The target is a DUF4398 domain-containing protein from Bacteroidales. Its binding site is a long helical surface, where alanines and a few larger hydrophobic side chains lie among charged and polar ones.

Target sequence: MKRFISIIFISFALLSLNAQNGYYIKQAQSYQREAEYYTNQALRYEREVDYYNRQAQGYLREAEYYSKRKNYDNVNAYQRRAKNATEKAEDYARRARSARERAQDYMRKAEYALKRAR

Starting minibinder, 74 residues: SEELLRLLLGHKEDVEAQGNTEAAAQIDELIKKHKKASRIKDETERLLAGVKILKQLSDVLEKANADAQAAANS

Backbone model:
Amino acid sequence: MKRFISIIFISFALLSLNAQNGYYIKQAQSYQREAEYYTNQALRYEREVDYYNRQAQGYLREAEYYSKRKNYDNVNAYQRRAKNATEKAEDYARRARSARERAQDYMRKAEYALKRAR
Amino acid sequence: SEELLRLLLGHKEDVEAQGNTEAAAQIDELIKKHKKASRIKDETERLLAGVKILKQLSDVLEKANADAQAAANS
């Protein structure tokens, strides 16, 4: 009777330690998935920044062409298009920054959870 | 990038041909900012710096075009 009760208690204590360790590992894995999600989001936003930056540069090359020909109306039109494209690029760049900050926060949480699992 | 530098140099040459020394000096400052920004390792921050340079270039050129048009109309 006493040995059987002691074995059950020792087995329950070992299962509890195992469960706690597994809990922190699963928590770290969840944080890693969140970090990966926001990293991928930042990469998508950075592709948009690159697209609109290239568009703005193209419009400013057109503005240069028309400036040399003293076509002031077309210079104004292409400068406006370039300005609009840079505004879109800036908005996506700020979204990318925010997403990377969130990803870094989740990476720190994952590291802390892994330390707690040891 | 190299494309942005070529764009800045091309516009500097153009505003110099217009006799616009103020615009040329402003573009020189943007070239310095581009050189500094090329050293940024964080891709998001480097992209943002490049966007800022393009916005500032657009503003310089808007004024330069207005000056050129006004000179042509006088």

The binder lays helix 3 along the site, from target E46 at one end to target Y72 at the other, while helix 1 covers the stretch from target Q57 to S67. All structures and binding changes here are computed, with no measurement to confirm them. Each variant is made from and compared with the parent sequence, meaning the best design so far.

In models of the complex, the L7F+N65E variant binds far less favorably than the parent sequence. Binder L7, on helix 1, rests against target Q57, L60 and R61. Binder N65, on helix 3, hydrogen-bonds to target N76 and the Y72 backbone and touches V75. The variant has no reliable docked structure, so the effects of extra bulk and a new charge cannot be separated.

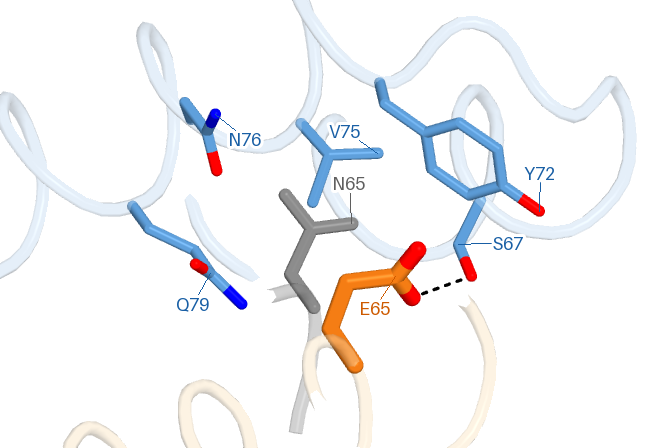
N65E near target Y72, V75 and N76, with the old side chain gray, the new one orange and target residues blue. These views use one predicted model apiece and draw its polar contacts as dashes; the text goes by what most predictions agree on, which may be fewer bonds.

For L48D+V51K, the predicted call is sharply reduced binding. These helix 3 residues originally cover target A93 (from L48) and T86, A89 and E90 (from V51). The variant docks differently, with D48 pairing with target R100 and K51 lying against target A103 and M107. Charged groups are costly to bury, and probably suit the original alanine-rich patch poorly.

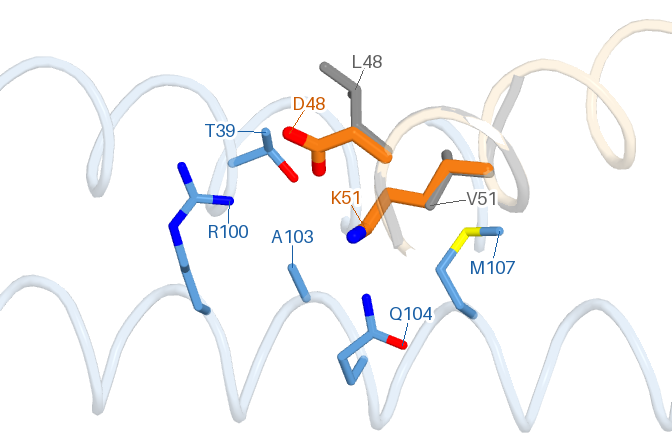
L48D+V51K near target R100, A103 and M107, with the old binder laid onto the new pose.

The computed verdict on H11Y is strongly detrimental. Binder H11, on helix 1, hydrogen-bonds to the backbone of target L60 and leans on E64. With tyrosine there, this sequence cannot be placed on the target with confidence, leaving no new contacts to explain the loss.

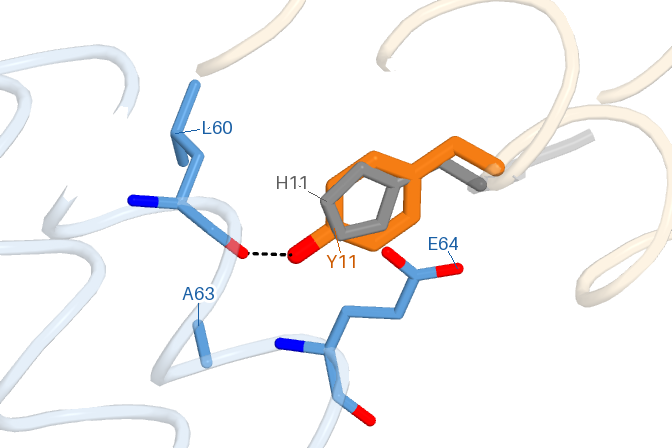
H11Y beside target L60, A63 and E64.

What E43R+T44E is expected to produce is essentially unaltered binding. Early in helix 3, binder E43 sits against the like-charged target E46, and arginine turns that into a salt bridge. Binder T44 hydrogen-bonds to target E46 and R100, whereas E44 forms a salt bridge with R100 but brings a negative charge back beside E46. The bridge from binder E45 to target R97 also goes, along with some packing. Gains and losses may cancel, and the parent sequence stays.

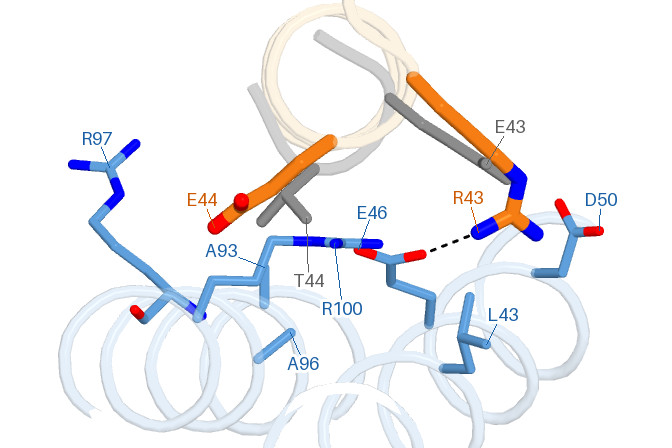
E43R+T44E among target E46, D50, R97 and R100.

L7M+L61R is predicted to render the binder much less potent. Binder M7 keeps leucine's contacts with target Q57 and L60 but misses R61. On helix 3, the binder's new R61 retains the backbone hydrogen bond to target Q79 and also reaches S67. The binder shifts, however, and its A72 leaves target Y72, so the extra hydrogen bond may come at the expense of overall fit.

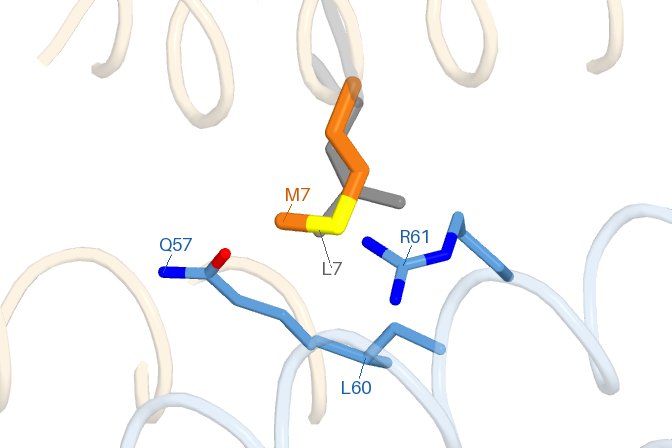
L7M beside target Q57, L60 and R61.

G10R+T44H behaves as a badly compromised binder in the predictions. On helix 1, G10 only grazes target E64, while arginine forms a salt bridge with it. Binder H44 keeps threonine's hydrogen bond to target E46 but drops the one to R100. Elsewhere, binder E45, L54 and N65 lose interactions with target R97, T86 and Y72, respectively. These scattered losses plausibly outweigh the new charge pair.

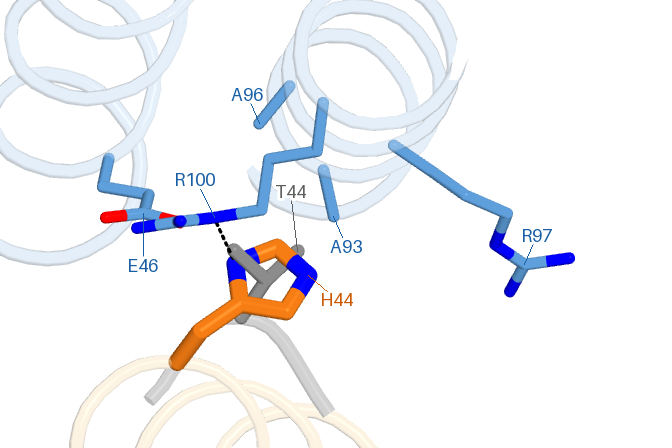
T44H among target E46, A96, R97 and R100.

When modelled with the target, D14Q+L57Y binds much less favorably than the parent sequence. On helix 1, Q14 keeps aspartate's hydrogen bond to target S67 and adds one to the E64 backbone. On helix 3, Y57 rests on target L60 as leucine does. Although some packing is gained, the hydrogen bonds from binder H11 to target L60 and from binder Q18 to target S67 disappear, suggesting that helix 1 sits less well.

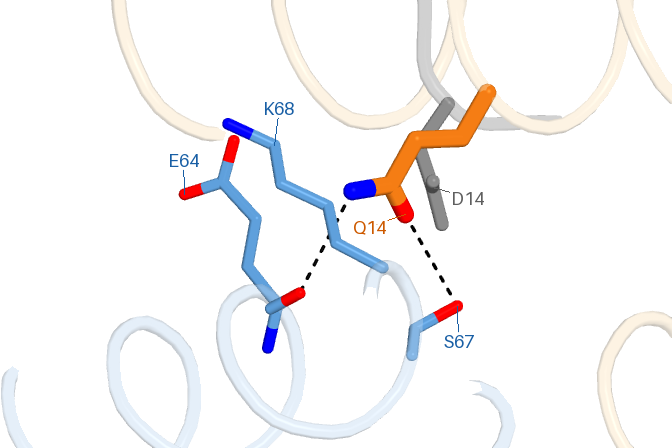
D14Q near target E64, S67 and K68.

The prediction for H11R+A68L is a steep drop in binding. Arginine replaces the compact histidine that meets target L60 and E64, and leucine enlarges a helix 3 residue that just brushes target Y72. No dependable complex emerges, so neither swap can be singled out.

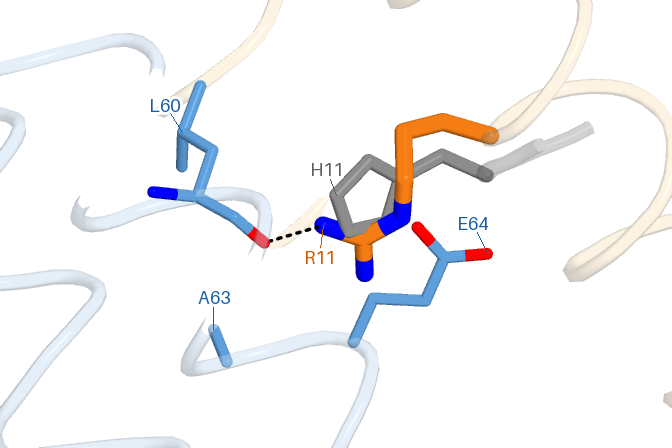
H11R beside target L60, A63 and E64.

E62Q+Q69A gets a computed verdict of highly detrimental. Both are on helix 3, where E62 forms a salt bridge with target K83 and Q69 lies against target Y72. The swaps remove the charge from one and most of the side chain from the other. That could loosen this end of the helix, though the variant's placement is too uncertain to tell.

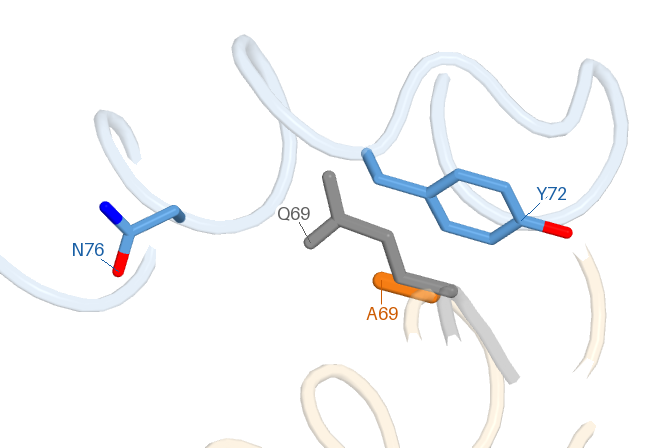
Q69A near target Y72 and N76.

What L57H produces in the model is far weaker binding. Binder L57 makes a leucine-to-leucine contact with target L60. A polar imidazole is presumably a poorer partner for that hydrophobic side chain, but there is no trustworthy structure of the variant to check.

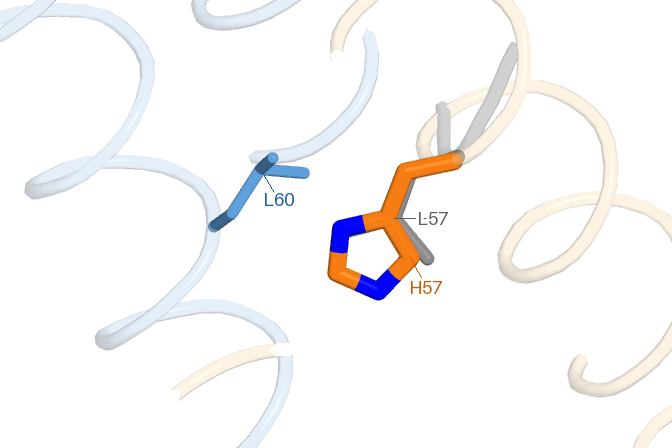
L57H next to target L60.

Q18L leaves the binder far less potent by prediction. Binder Q18, on helix 1, hydrogen-bonds to target S67, which a leucine side chain cannot do. The variant finds no convincing position on the target. Since this is a lone swap, it suggests that the polar contact matters.

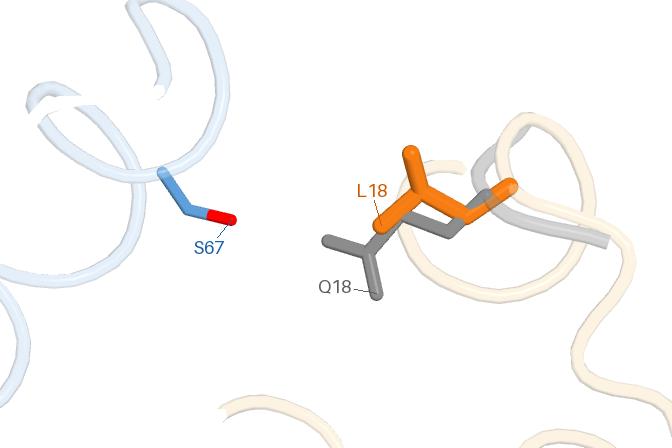
Q18L next to target S67.

L7K+L61M comes out of the calculation as a severely compromised binder. Lysine puts a charge where binder L7 nestles against target L60 and the positive R61, which may be unwelcome. Methionine could in principle keep binder L61's backbone hydrogen bond to target Q79, but the docking is unresolved and either swap could contribute.

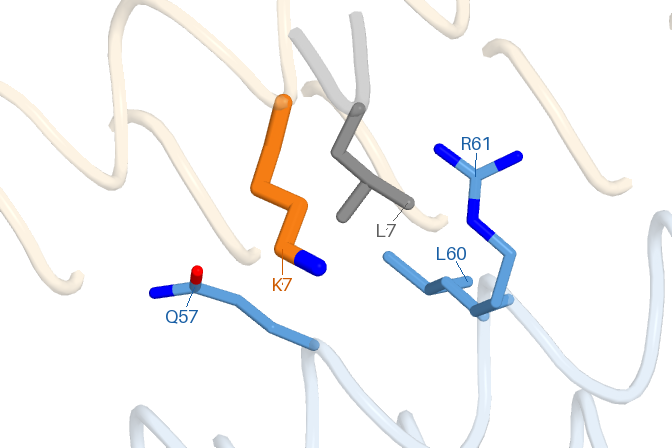
L7K beside target Q57, L60 and R61.

In the modelled complex, Q18F+E45K binds far less favorably than the parent sequence. Phenylalanine cannot supply binder Q18's hydrogen bond to target S67. On helix 3, lysine reverses the charge that pairs binder E45 with target R97. Both are plausible costs, although no reliable arrangement is available to show them.

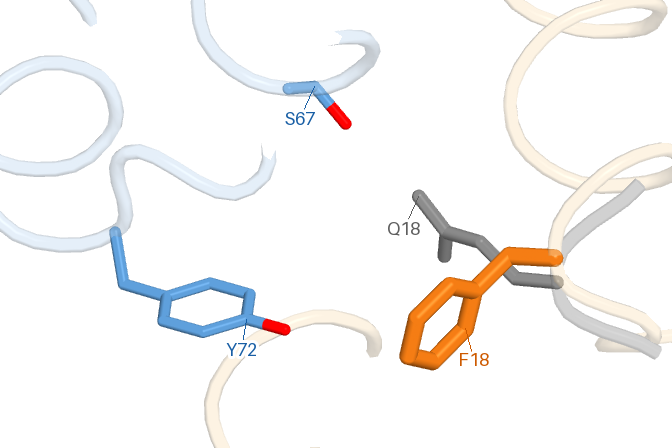
Q18F near target S67 and Y72, with the variant laid onto the earlier design's pose.

For L54A+L57Y, the predicted call is greatly reduced binding. Binder L54, midway along helix 3, fills the space between target N53, Q57 and T86, while alanine hardly reaches T86. Binder Y57 still meets target L60. New salt bridges join binder E3 and D14 to target R61 and K68, respectively, but binder H11, D14 and Q18 lose their hydrogen bonds. The H11 and Q18 losses echo D14Q+L57Y, hinting that the tyrosine disturbs helix 1, though it is not tested alone.

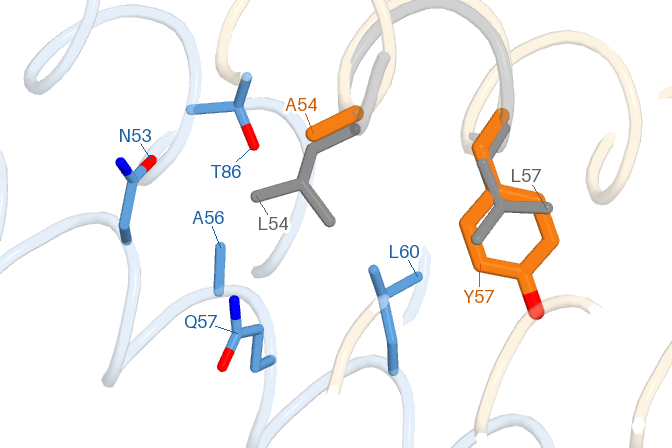
L54A+L57Y among target N53, Q57, L60 and T86.

The computed verdict on E43R+K52R is strongly beneficial. Binder R43 replaces a like-charge encounter with salt bridges to target E46 and D50. Further along helix 3, K52 has no consistent partner, whereas R52 pairs with target E90, albeit close to the positive R97. Binder L54 slips off target T86.

Better charge matching is the likely explanation. E43R also appears in the neutral E43R+T44E variant, so either T44E masks its benefit there or K52R supplies much of the gain here. Both swaps are carried forward as the new parent sequence.

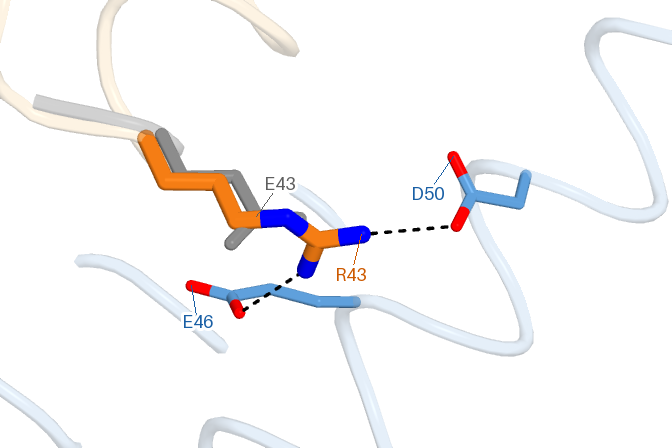
E43R facing target E46 and D50.

What S58I is predicted to produce is tighter binding. Binder S58, on helix 3, only skims target L60, A82 and K83, and isoleucine fits against all of them. Binder V51, L54 and K55 also gain packing against target T86, although binder L57 loses touch with target L60. A larger hydrophobic side chain seems to fill space that serine leaves open. The swap joins E43R+K52R in the parent sequence.

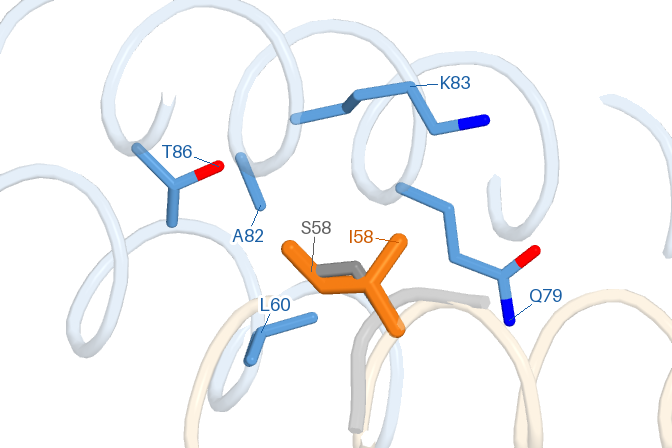
S58I among target L60, A82, K83 and T86.

E45F+L54I is expected to render the binder much less potent than this parent sequence. Binder F45 lies against target R97 but cannot make glutamate's salt bridge. Binder I54 keeps target N53 and Q57 but misses T86, which binder V51 and K55 also leave. The lost charge pair, the altered branching or both may be responsible.

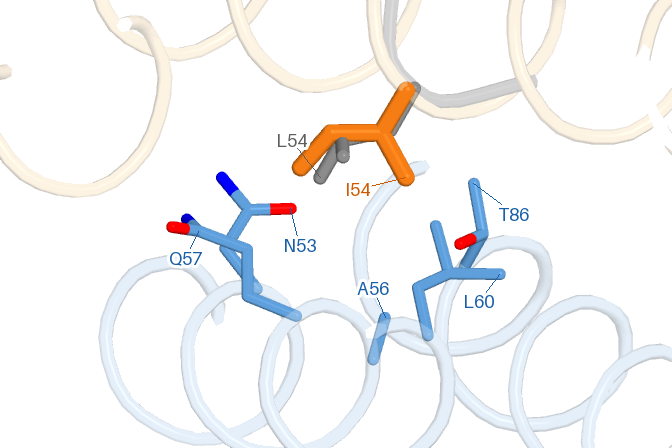
L54I among target N53, Q57 and T86.

H11Y, now on the E43R+K52R+S58I background, behaves in the model as roughly equivalent to the parent sequence and is not kept. Tyrosine preserves the hydrogen bond to the target L60 backbone and adds one to that of E64. Meanwhile, binder D14 gives up target S67 and sits by the like-charged E64, and binder L7 loses target R61. The same swap is very costly in the starting design, so perhaps a better-seated helix 3 makes helix 1 more tolerant.

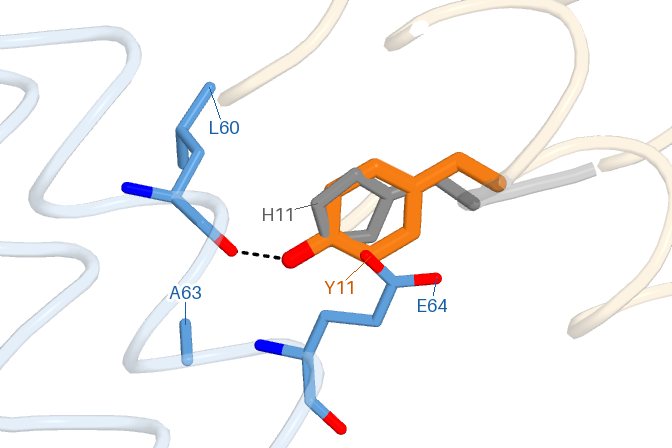
H11Y with target L60, A63 and E64.

Modelled against the target, L7F+V51E binds far less favorably than the parent sequence. Binder F7 keeps leucine's partners, target Q57, L60 and R61. Binder E51 gives up valine's contacts with target T86 and A89 and lies against N53 and the negative E90, while binder H11 and D14 lose their hydrogen bonds. Charge at position 51 is a reasonable suspect, as in L48D+V51K, but L7F also appears in an earlier losing pair and neither swap is isolated.

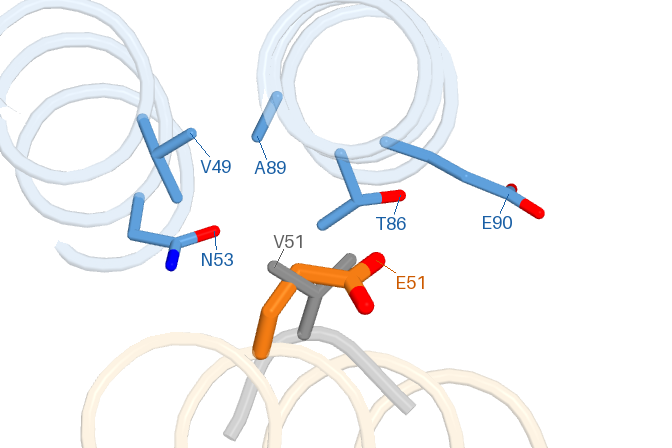
V51E among target N53, T86, A89 and E90.

The best design overall is E43R+K52R+S58I. It has a confidently modelled interface and is predicted to bind far better than the start.

Final sequence: SEELLRLLLGHKEDVEAQGNTEAAAQIDELIKKHKKASRIKDRTERLLAGVRILKQLIDVLEKANADAQAAANS

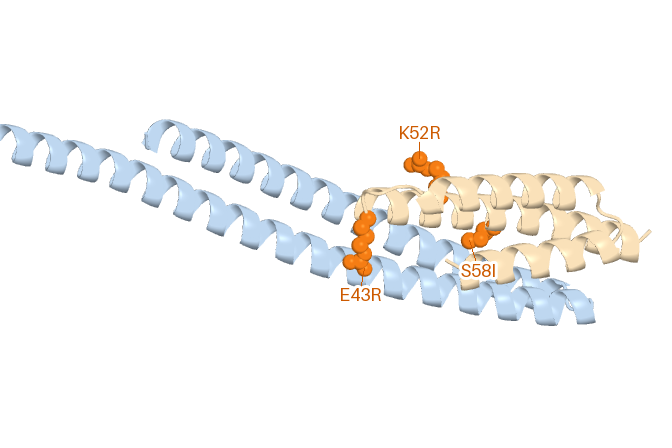
The whole final complex, with the target pale blue, the binder pale orange and the side chains changed by E43R+K52R+S58I as orange spheres.

For this target, the predictions favor a long helix with a hydrophobic middle and matched charges around it. Binder L47, L48, V51, L54 and I58 form the nonpolar stripe, covering target V49, A93, A89, T86, A82 and L60. Isoleucine at 58 is the only gain traced to a single swap. Around the stripe, the favored binder has R43 facing target E46 and D50, T44 hydrogen-bonding to target E46 and R100, and E45, K55 and E62 pairing with target R97, E90 and K83, respectively. Binder R52 comes with the large gain but is not a steady contact in the final complex, so its role is uncertain.

The models also favor keeping binder N65, Q69 and A72 around target Y72. On helix 1, they favor leucine at 7, a residue at 11 that can hydrogen-bond to the target L60 backbone, and polar D14 and Q18 directed at target S67. They argue against a hydrophobic residue at binder position 18 and histidine at 57. With less certainty, because the swaps come in pairs, they also disfavor charges at binder positions 7, 48 and 51, a smaller or differently branched residue at 54, tyrosine at 57, and loss of the acids at 45 and 62. A new salt bridge or hydrogen bond is unlikely to improve predicted binding if the existing ones are given up to make it.